Reshaping an antibody Fv against a YdbC family protein

The target was a YdbC family protein from Bacillota, or possibly one domain of it.

Target sequence: MNKFKYEIKKHIGIISTSSDEKVATEVNIISYNDAPEKVDIRSWNKETGRMYKGIALTYSEAQTLKDLLSNLEEN

The site lay on two stretches of its chain: the amino terminus, Met1 to Phe4, and the strands and loops between Asn45 and Lys53. Every structure and binding outcome described here was computed, and none was measured.

Starting Fv: VH: QVQLQQSGPELVRPGVSVKISCKGSGYTFTNYFMHWVKQSHAESLEWIGVINTDNGRTNYNQKFKDKATMTVDISSSTAYLELARLTSEDSAIYYCAREGPGDNAFDYWGQGTLVTVSS VL: DIVMTQTPKFLLVSAGDKVTITCKASQSVDDTVTWYQQKPGQSPKLLIYYASNRYTGVPDRFTGSGYGTDFTFTISTVQAEDLAVYFCQQTYSEPLTFGGGTKVEIK

A model of the two together, with the target as the first chain:
């Protein structure tokens, strides 16, 4: 692979933002190297576009996560 | 072959500025973030900041915000670090290092540029 | 800022010994810890990323482990060419921060 690339197909939302507002933890639909889309959960530096470590889920995995998270008790 | 070639050593007096270059070759320059790192002595590495080589956006370690300016020239595949109003505290080896999106690791480093600030 | 406390500062060992270096983060950094080797007169070289993944071409005597705050780097059978300063780094959040380094010398 001569070029690492990704394309954000859709911004789903922001989970949290750092206190200085430079970093956001987001849910996005992303294609890596023209591969099928994944549900991507990771932090981004909004000033530079720097991608931090995250997790990329298949659609099926994301649906399972949704179901698991629906069982969380409120704090 | 991936290489980051930095400009040569600088011996300067207090109060002047220096501009260090880092030329990337053997890869697509704009596909990798560029970081700058200060080494004051053998056991002291400090992160200065990162620049997005595709669009020039930066994030600085707050410690260096008023000291360092990072820029890029895409046409020459070269990143720059400018250090302002030098003091003896700025004497160090300065490295450029690249990072690919999602890797969160510096896989190639320049050879380092020694900056010596003499009184 | 996340502080990376690296121990020990110095090791004097014989060839063939096992070397163990630890880094402790002041808060969780998940597995986003990187290990570098800096031989005398050289720039740092990537060995391990994401706590346990060896970079391409790195010999399997170099290993890493950890998650959260406690990270370990090991050289299973140290060789003469492993004389270097070793650094951990967290890349979890900016500013990125390095451990204080461990100088490994071979008898």

Antibody residues carry the prefix H: (heavy chain) or L: (light chain) and are numbered sequentially along each chain, while target residues have no prefix. Each step applied one or two swaps to the best design so far, called the reference. The first reference, the starting Fv, could not be placed reliably on the target, so its residues had no known contacts.

Step 1 changed H:histidine 35 to phenylalanine in CDR-H1. The variant was predicted to be affinity-preserving. A less polar ring left the binding mode unresolved, and the swap was not kept.

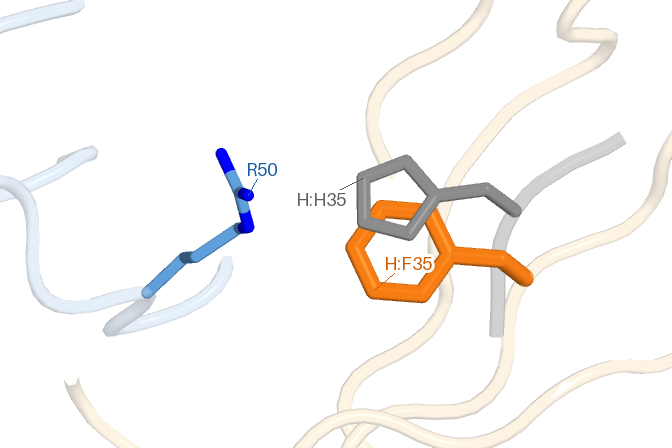
H:histidine 35 to phenylalanine with target Arg50, showing the old side chain in gray, the new one in orange and the target in blue. Each close-up shows one of several predicted models, with close polar atoms joined by dashes; a bond that most other predictions lack is treated as absent in the text.

Step 2 combined H:asparagine 59 to histidine in CDR-H2 with L:tyrosine 50 to phenylalanine in CDR-L2. The prediction: a worse binder. One swap added bulk and the other removed a hydroxyl, but without a credible complex neither could be blamed. Both were dropped.

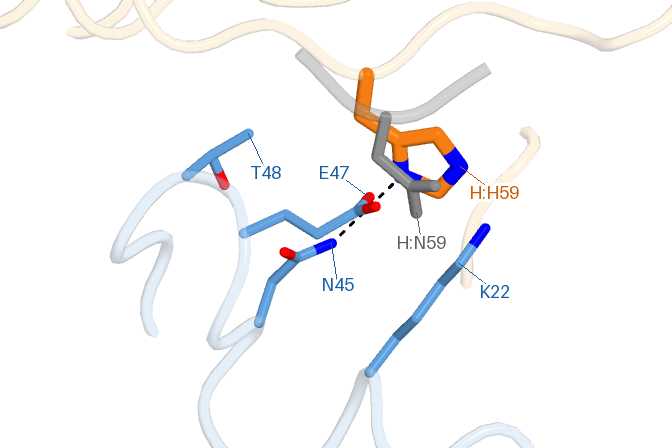
H:asparagine 59 to histidine with target Lys22, Asn45, Glu47 and Thr48.

Step 3 paired H:asparagine 55 to threonine in CDR-H2 with L:glutamate 94 to aspartate in CDR-L3. With the reference as the baseline, the pair kept predicted affinity about level. These modest polar changes produced no clear binding mode, and the reference stood.

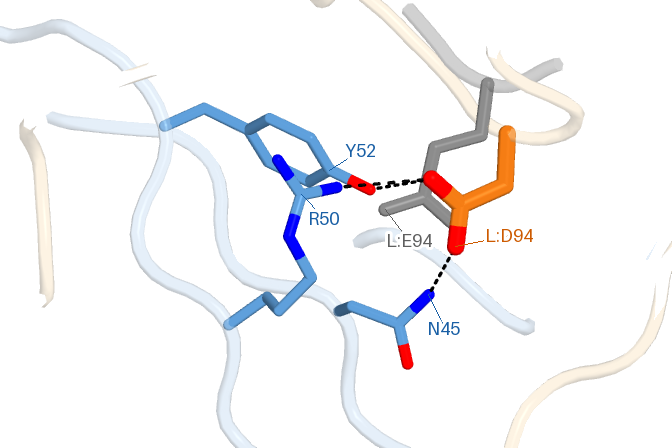
L:glutamate 94 to aspartate with target Asn45, Arg50 and Tyr52.

Step 4 changed H:asparagine 31 to glycine, removing a CDR-H1 side chain. This variant was classed as affinity-preserving in the model. Its position on the target remained uncertain, so the step said little about the residue, and the swap was set aside.

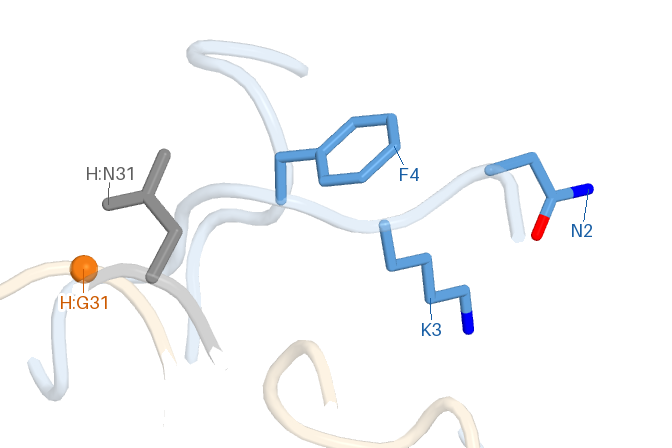
H:asparagine 31 to glycine with target Asn2, Lys3 and Phe4.

Step 5 joined H:proline 101 to lysine in CDR-H3 with L:threonine 32 to tryptophan in CDR-L1. The computed result was a poorer binder. Losing proline can loosen a loop and tryptophan needs room, but there were no dependable contacts to support either explanation. Neither swap was retained.

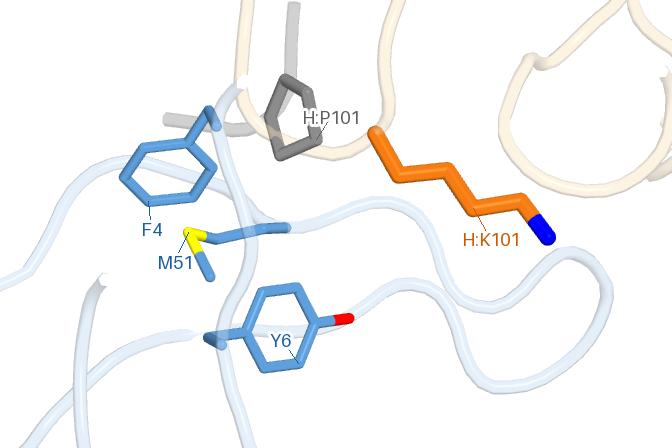
H:proline 101 to lysine with target Phe4, Tyr6 and Met51.

Step 6 altered neighbors in CDR-H3, H:glycine 102 to lysine and H:aspartate 103 to threonine. Relative to the reference, the pair raised predicted affinity, and a defined complex emerged. H:Lys102 packed against Phe4, while H:Thr103 found no lasting partner. Lysine's hydrocarbon stem plausibly gave the aromatic ring a surface that glycine could not, although removing the aspartate's charge may also have mattered. This design became the reference.

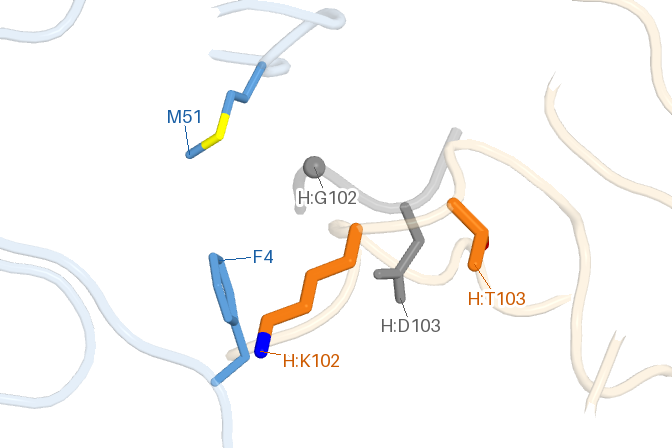
H:glycine 102 to lysine and H:aspartate 103 to threonine with target Phe4 and Met51.

Step 7 combined H:phenylalanine 33 to leucine in CDR-H1 with L:glutamate 94 to threonine. H:Phe33 had rested on Thr48, Gly49 and Arg50, and L:Glu94 had formed a salt bridge with Arg50 and hydrogen bonds to Asn45 and Tyr52. The variant was predicted to be strongly affinity-lowering, and it could no longer be placed reliably. Both swaps disturbed partners of Arg50, and threonine lacks glutamate's charge and reach, but their effects could not be separated. The pair was discarded.

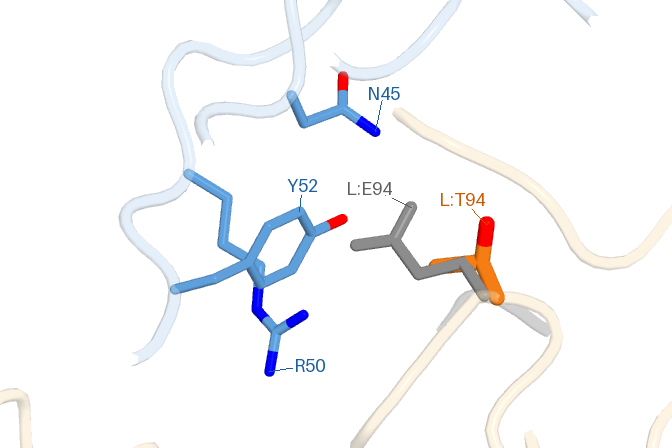
L:glutamate 94 to threonine, overlaid on the reference's pose, with target Asn45, Arg50 and Tyr52.

Step 8 changed only H:phenylalanine 33 to tyrosine, at the ring that lay against Thr48, Gly49 and Arg50. The prediction: a far worse binder, with no settled binding mode. Since the only addition was a hydroxyl, the position probably lacked either room or a hydrogen-bond partner for it. Phenylalanine stayed.

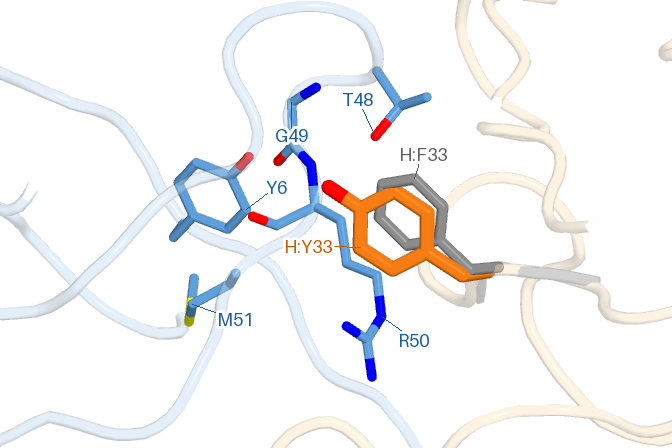
H:phenylalanine 33 to tyrosine with target Tyr6, Thr48, Gly49, Arg50 and Met51.

Step 9 changed L:tyrosine 50 to threonine, replacing a ring that packed against Lys53. Against the reference, the swap lowered predicted affinity, and the complex became uncertain. An aromatic face can support a lysine's long side chain, whereas threonine was probably too short to do so. Tyrosine was retained.

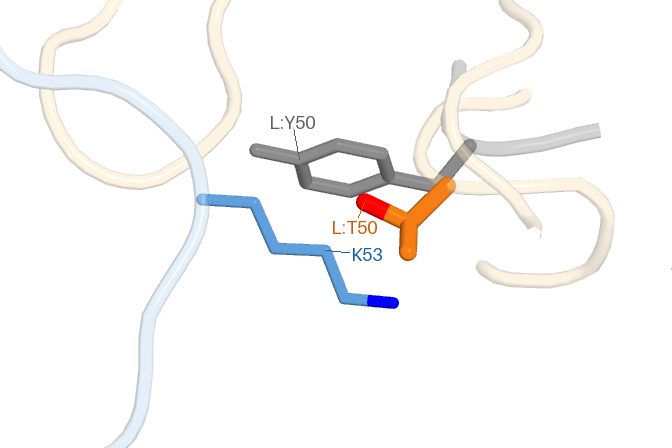
L:tyrosine 50 to threonine with target Lys53.

Step 10 changed H:valine 50 to leucine in CDR-H2, where valine had only grazed Thr48 and Arg50. The variant was predicted to be affinity-enhancing. H:Leu50 packed properly against Thr48, suggesting that the longer side chain filled a gap. Elsewhere, H:Tyr32 gained a hydrogen bond to the Phe4 backbone and the L:Thr91 backbone gained one to Arg50, while L:Glu94 lost its bond to Asn45. This became the reference.

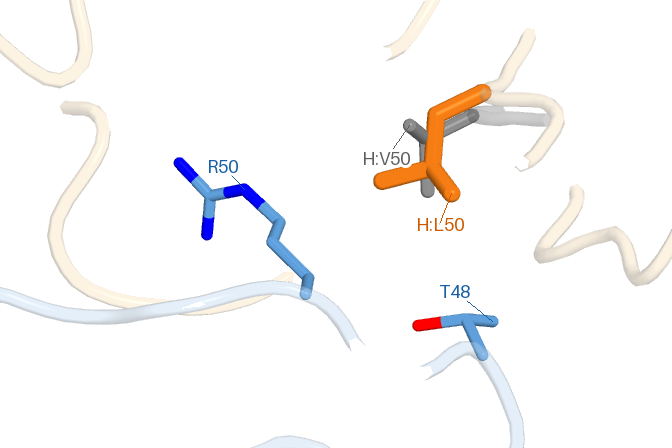
H:valine 50 to leucine with target Thr48 and Arg50.

Step 11 paired H:asparagine 31 to serine with H:lysine 102 to leucine. H:Asn31 had hydrogen-bonded to the Phe4 backbone and packed against Phe4 and Lys5, and H:Lys102 had leaned on Phe4. The computed result was a better binder. H:Ser31 kept the backbone bond without the packing, and H:Leu102 maintained the contact with Phe4. Leucine may have suited the ring by offering hydrocarbon without a charge, though neither swap was tested alone. Both entered the new reference.

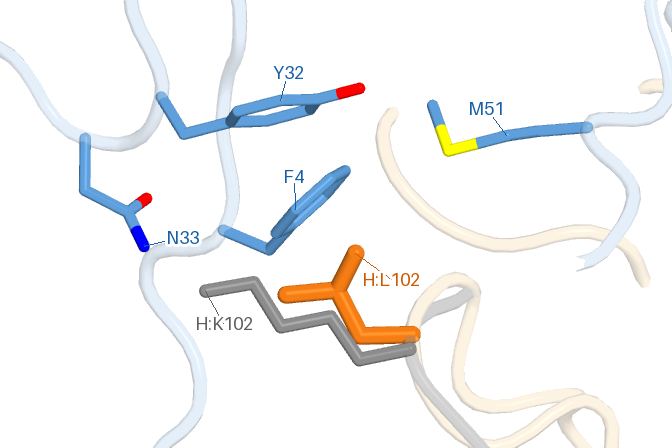
H:lysine 102 to leucine with target Phe4, Tyr32, Asn33 and Met51.

Step 12 combined H:asparagine 59 to serine with L:aspartate 31 to asparagine in CDR-L1. H:Asn59 had brushed Asn45 and Thr48, and L:Asp31 had formed a salt bridge with Lys53. Compared with the reference, the pair lowered predicted affinity. H:Ser59 only skimmed Thr48, and L:Asn31 held Lys53 by a hydrogen bond instead. H:Glu99 gained packing on Arg50, but L:Thr91 lost its bond to that arginine, and L:Glu94 lost its salt bridge and its packing on Tyr52. Either swap could have loosened the light chain's hold, and both were dropped.

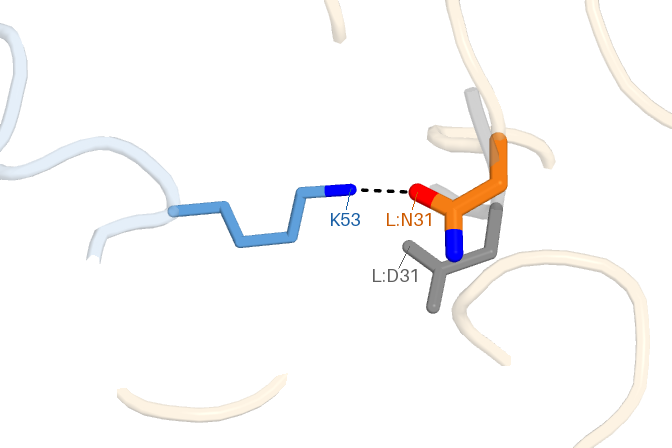
L:aspartate 31 to asparagine with target Lys53.

Step 13 joined H:phenylalanine 33 to leucine with L:leucine 96 to methionine in CDR-L3. H:Phe33 had covered Thr48, Gly49 and Arg50, while L:Leu96 had scarcely reached Arg50. The variant was modelled as affinity-preserving. H:Leu33 packed only against Arg50, as did L:Met96. H:Arg57 gained contact with Glu47, and the L:Glu94 salt bridge disappeared. The new packing may have offset the losses. Leucine was thus tolerable at H:33 in this setting, but the reference stood.

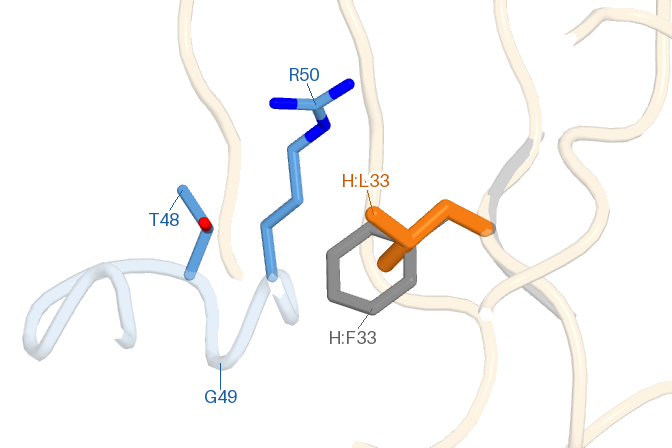
H:phenylalanine 33 to leucine with target Thr48, Gly49 and Arg50.

Step 14 paired H:glycine 100 to aspartate in CDR-H3 with L:threonine 32 to aspartate. Neither original residue had touched the target consistently. The prediction: a weaker binder. H:Asp100 found no partner, and L:Asp32 made only glancing contact with Lys53. H:Tyr32 gained a hydrogen bond to the Asn2 backbone, but the L:Thr91 bond to Arg50 and the L:Glu94 packing on Tyr52 were lost. The added charges may have cost hydration without earning a salt bridge. Neither was kept.

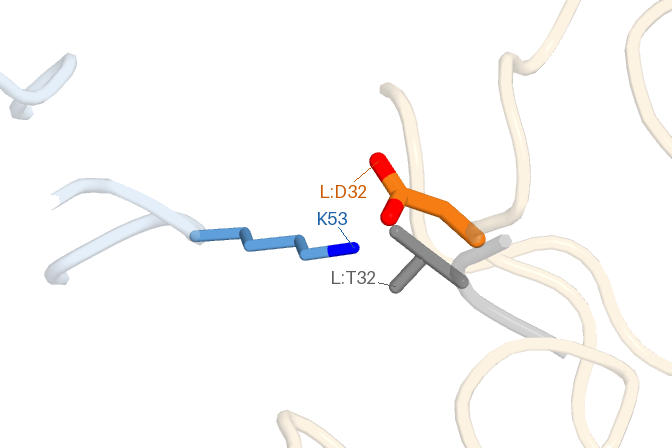
L:threonine 32 to aspartate with target Lys53.

Step 15 tested H:asparagine 59 to serine alone, at the light contact with Asn45 and Thr48. With the reference as the baseline, the swap lowered predicted affinity. Serine kept just a faint contact with Thr48. H:Glu99 again packed against Arg50, while L:Glu94 lost its salt bridge and its hold on Tyr52. Asparagine therefore seemed to support the neighboring interface indirectly, and it stayed. This swap alone could have accounted for the decline in step 12.

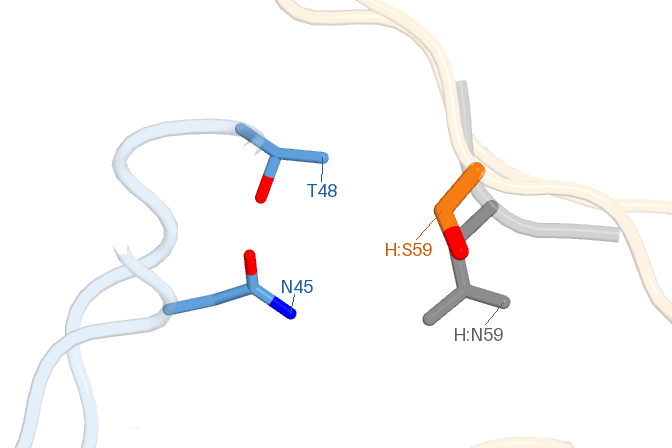
H:asparagine 59 to serine with target Asn45 and Thr48.

Step 16 combined H:asparagine 59 to serine with L:threonine 32 to aspartate. The asparagine had grazed Asn45 and Thr48, and the threonine had no regular partner. The variant was predicted to be affinity-lowering. H:Ser59 skimmed Thr48, L:Asp32 skimmed Lys53, and H:Glu99 packed against Arg50. L:Thr91 and L:Glu94 lost their polar links to Arg50, and L:Glu94 lost its hydrogen bond to Tyr52. The aspartate evidently did not make up for the serine, and both were dropped.

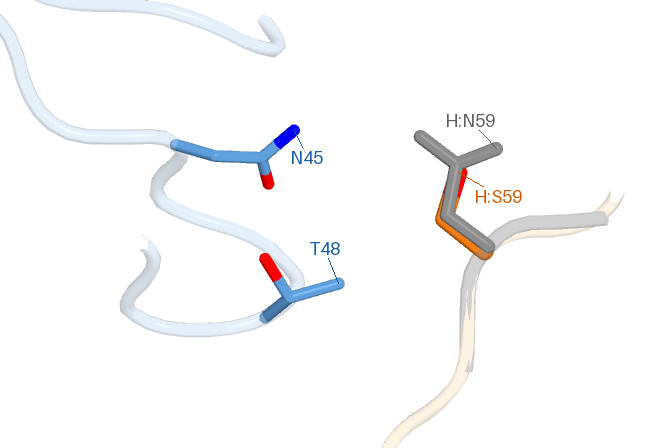
H:asparagine 59 to serine with target Asn45 and Thr48, in the variant that also carried L:Asp32.

The best design overall was the reference from step 11. It carried H:Ser31, H:Leu50, H:Leu102 and H:Thr103 with an unchanged light chain. It was predicted to bind far better than the starting Fv, although its modelled interface was only moderately certain.

Final Fv: VH: QVQLQQSGPELVRPGVSVKISCKGSGYTFTSYFMHWVKQSHAESLEWIGLINTDNGRTNYNQKFKDKATMTVDISSSTAYLELARLTSEDSAIYYCAREGPLTNAFDYWGQGTLVTVSS VL: DIVMTQTPKFLLVSAGDKVTITCKASQSVDDTVTWYQQKPGQSPKLLIYYASNRYTGVPDRFTGSGYGTDFTFTISTVQAEDLAVYFCQQTYSEPLTFGGGTKVEIK

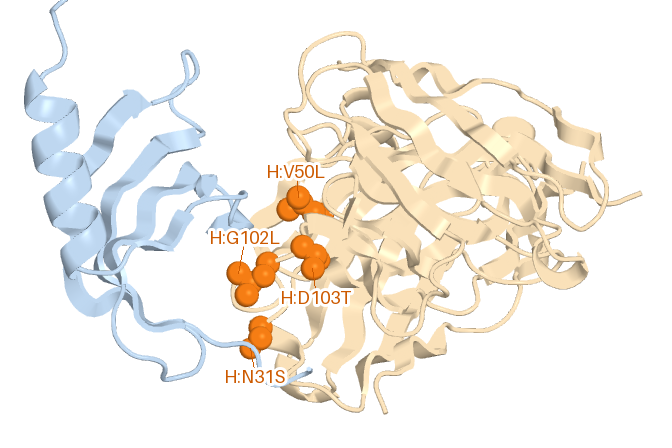
The whole final complex, with the target in pale blue, the Fv in pale orange and the side chains that differ from the start as orange spheres.

At the target's amino terminus, the predictions favored nonpolar packing and backbone hydrogen bonds. H:Pro101, H:Leu102 and H:Tyr32 surrounded Phe4, H:Ser31 and H:Tyr32 bonded to its backbone, and H:Val2, H:Tyr27 and H:Thr28 held Asn2. From Thr48 to Arg50, they favored hydrophobic cover from H:Phe33 and H:Leu50, with H:Asn52 bonding to the Thr48 backbone. The basic residues were matched by well-placed acids: H:Glu99 and L:Glu94 for Arg50, and L:Asp31 for Lys53. L:Glu94 also held Tyr52, L:Tyr50 gave Lys53 an aromatic surface, and H:Asn104 bonded to the backbone of Met51 and Lys53.

The predictions disfavored tyrosine at H:33, threonine in place of the ring at L:50, and serine at H:59, despite that position's slight direct contact. Extra aspartates at H:100 and L:32 appeared only in paired swaps, which also fared worse. Overall, the models favored improving nonpolar fit around Phe4 and Thr48 while preserving the polar network around Arg50, Tyr52 and Lys53.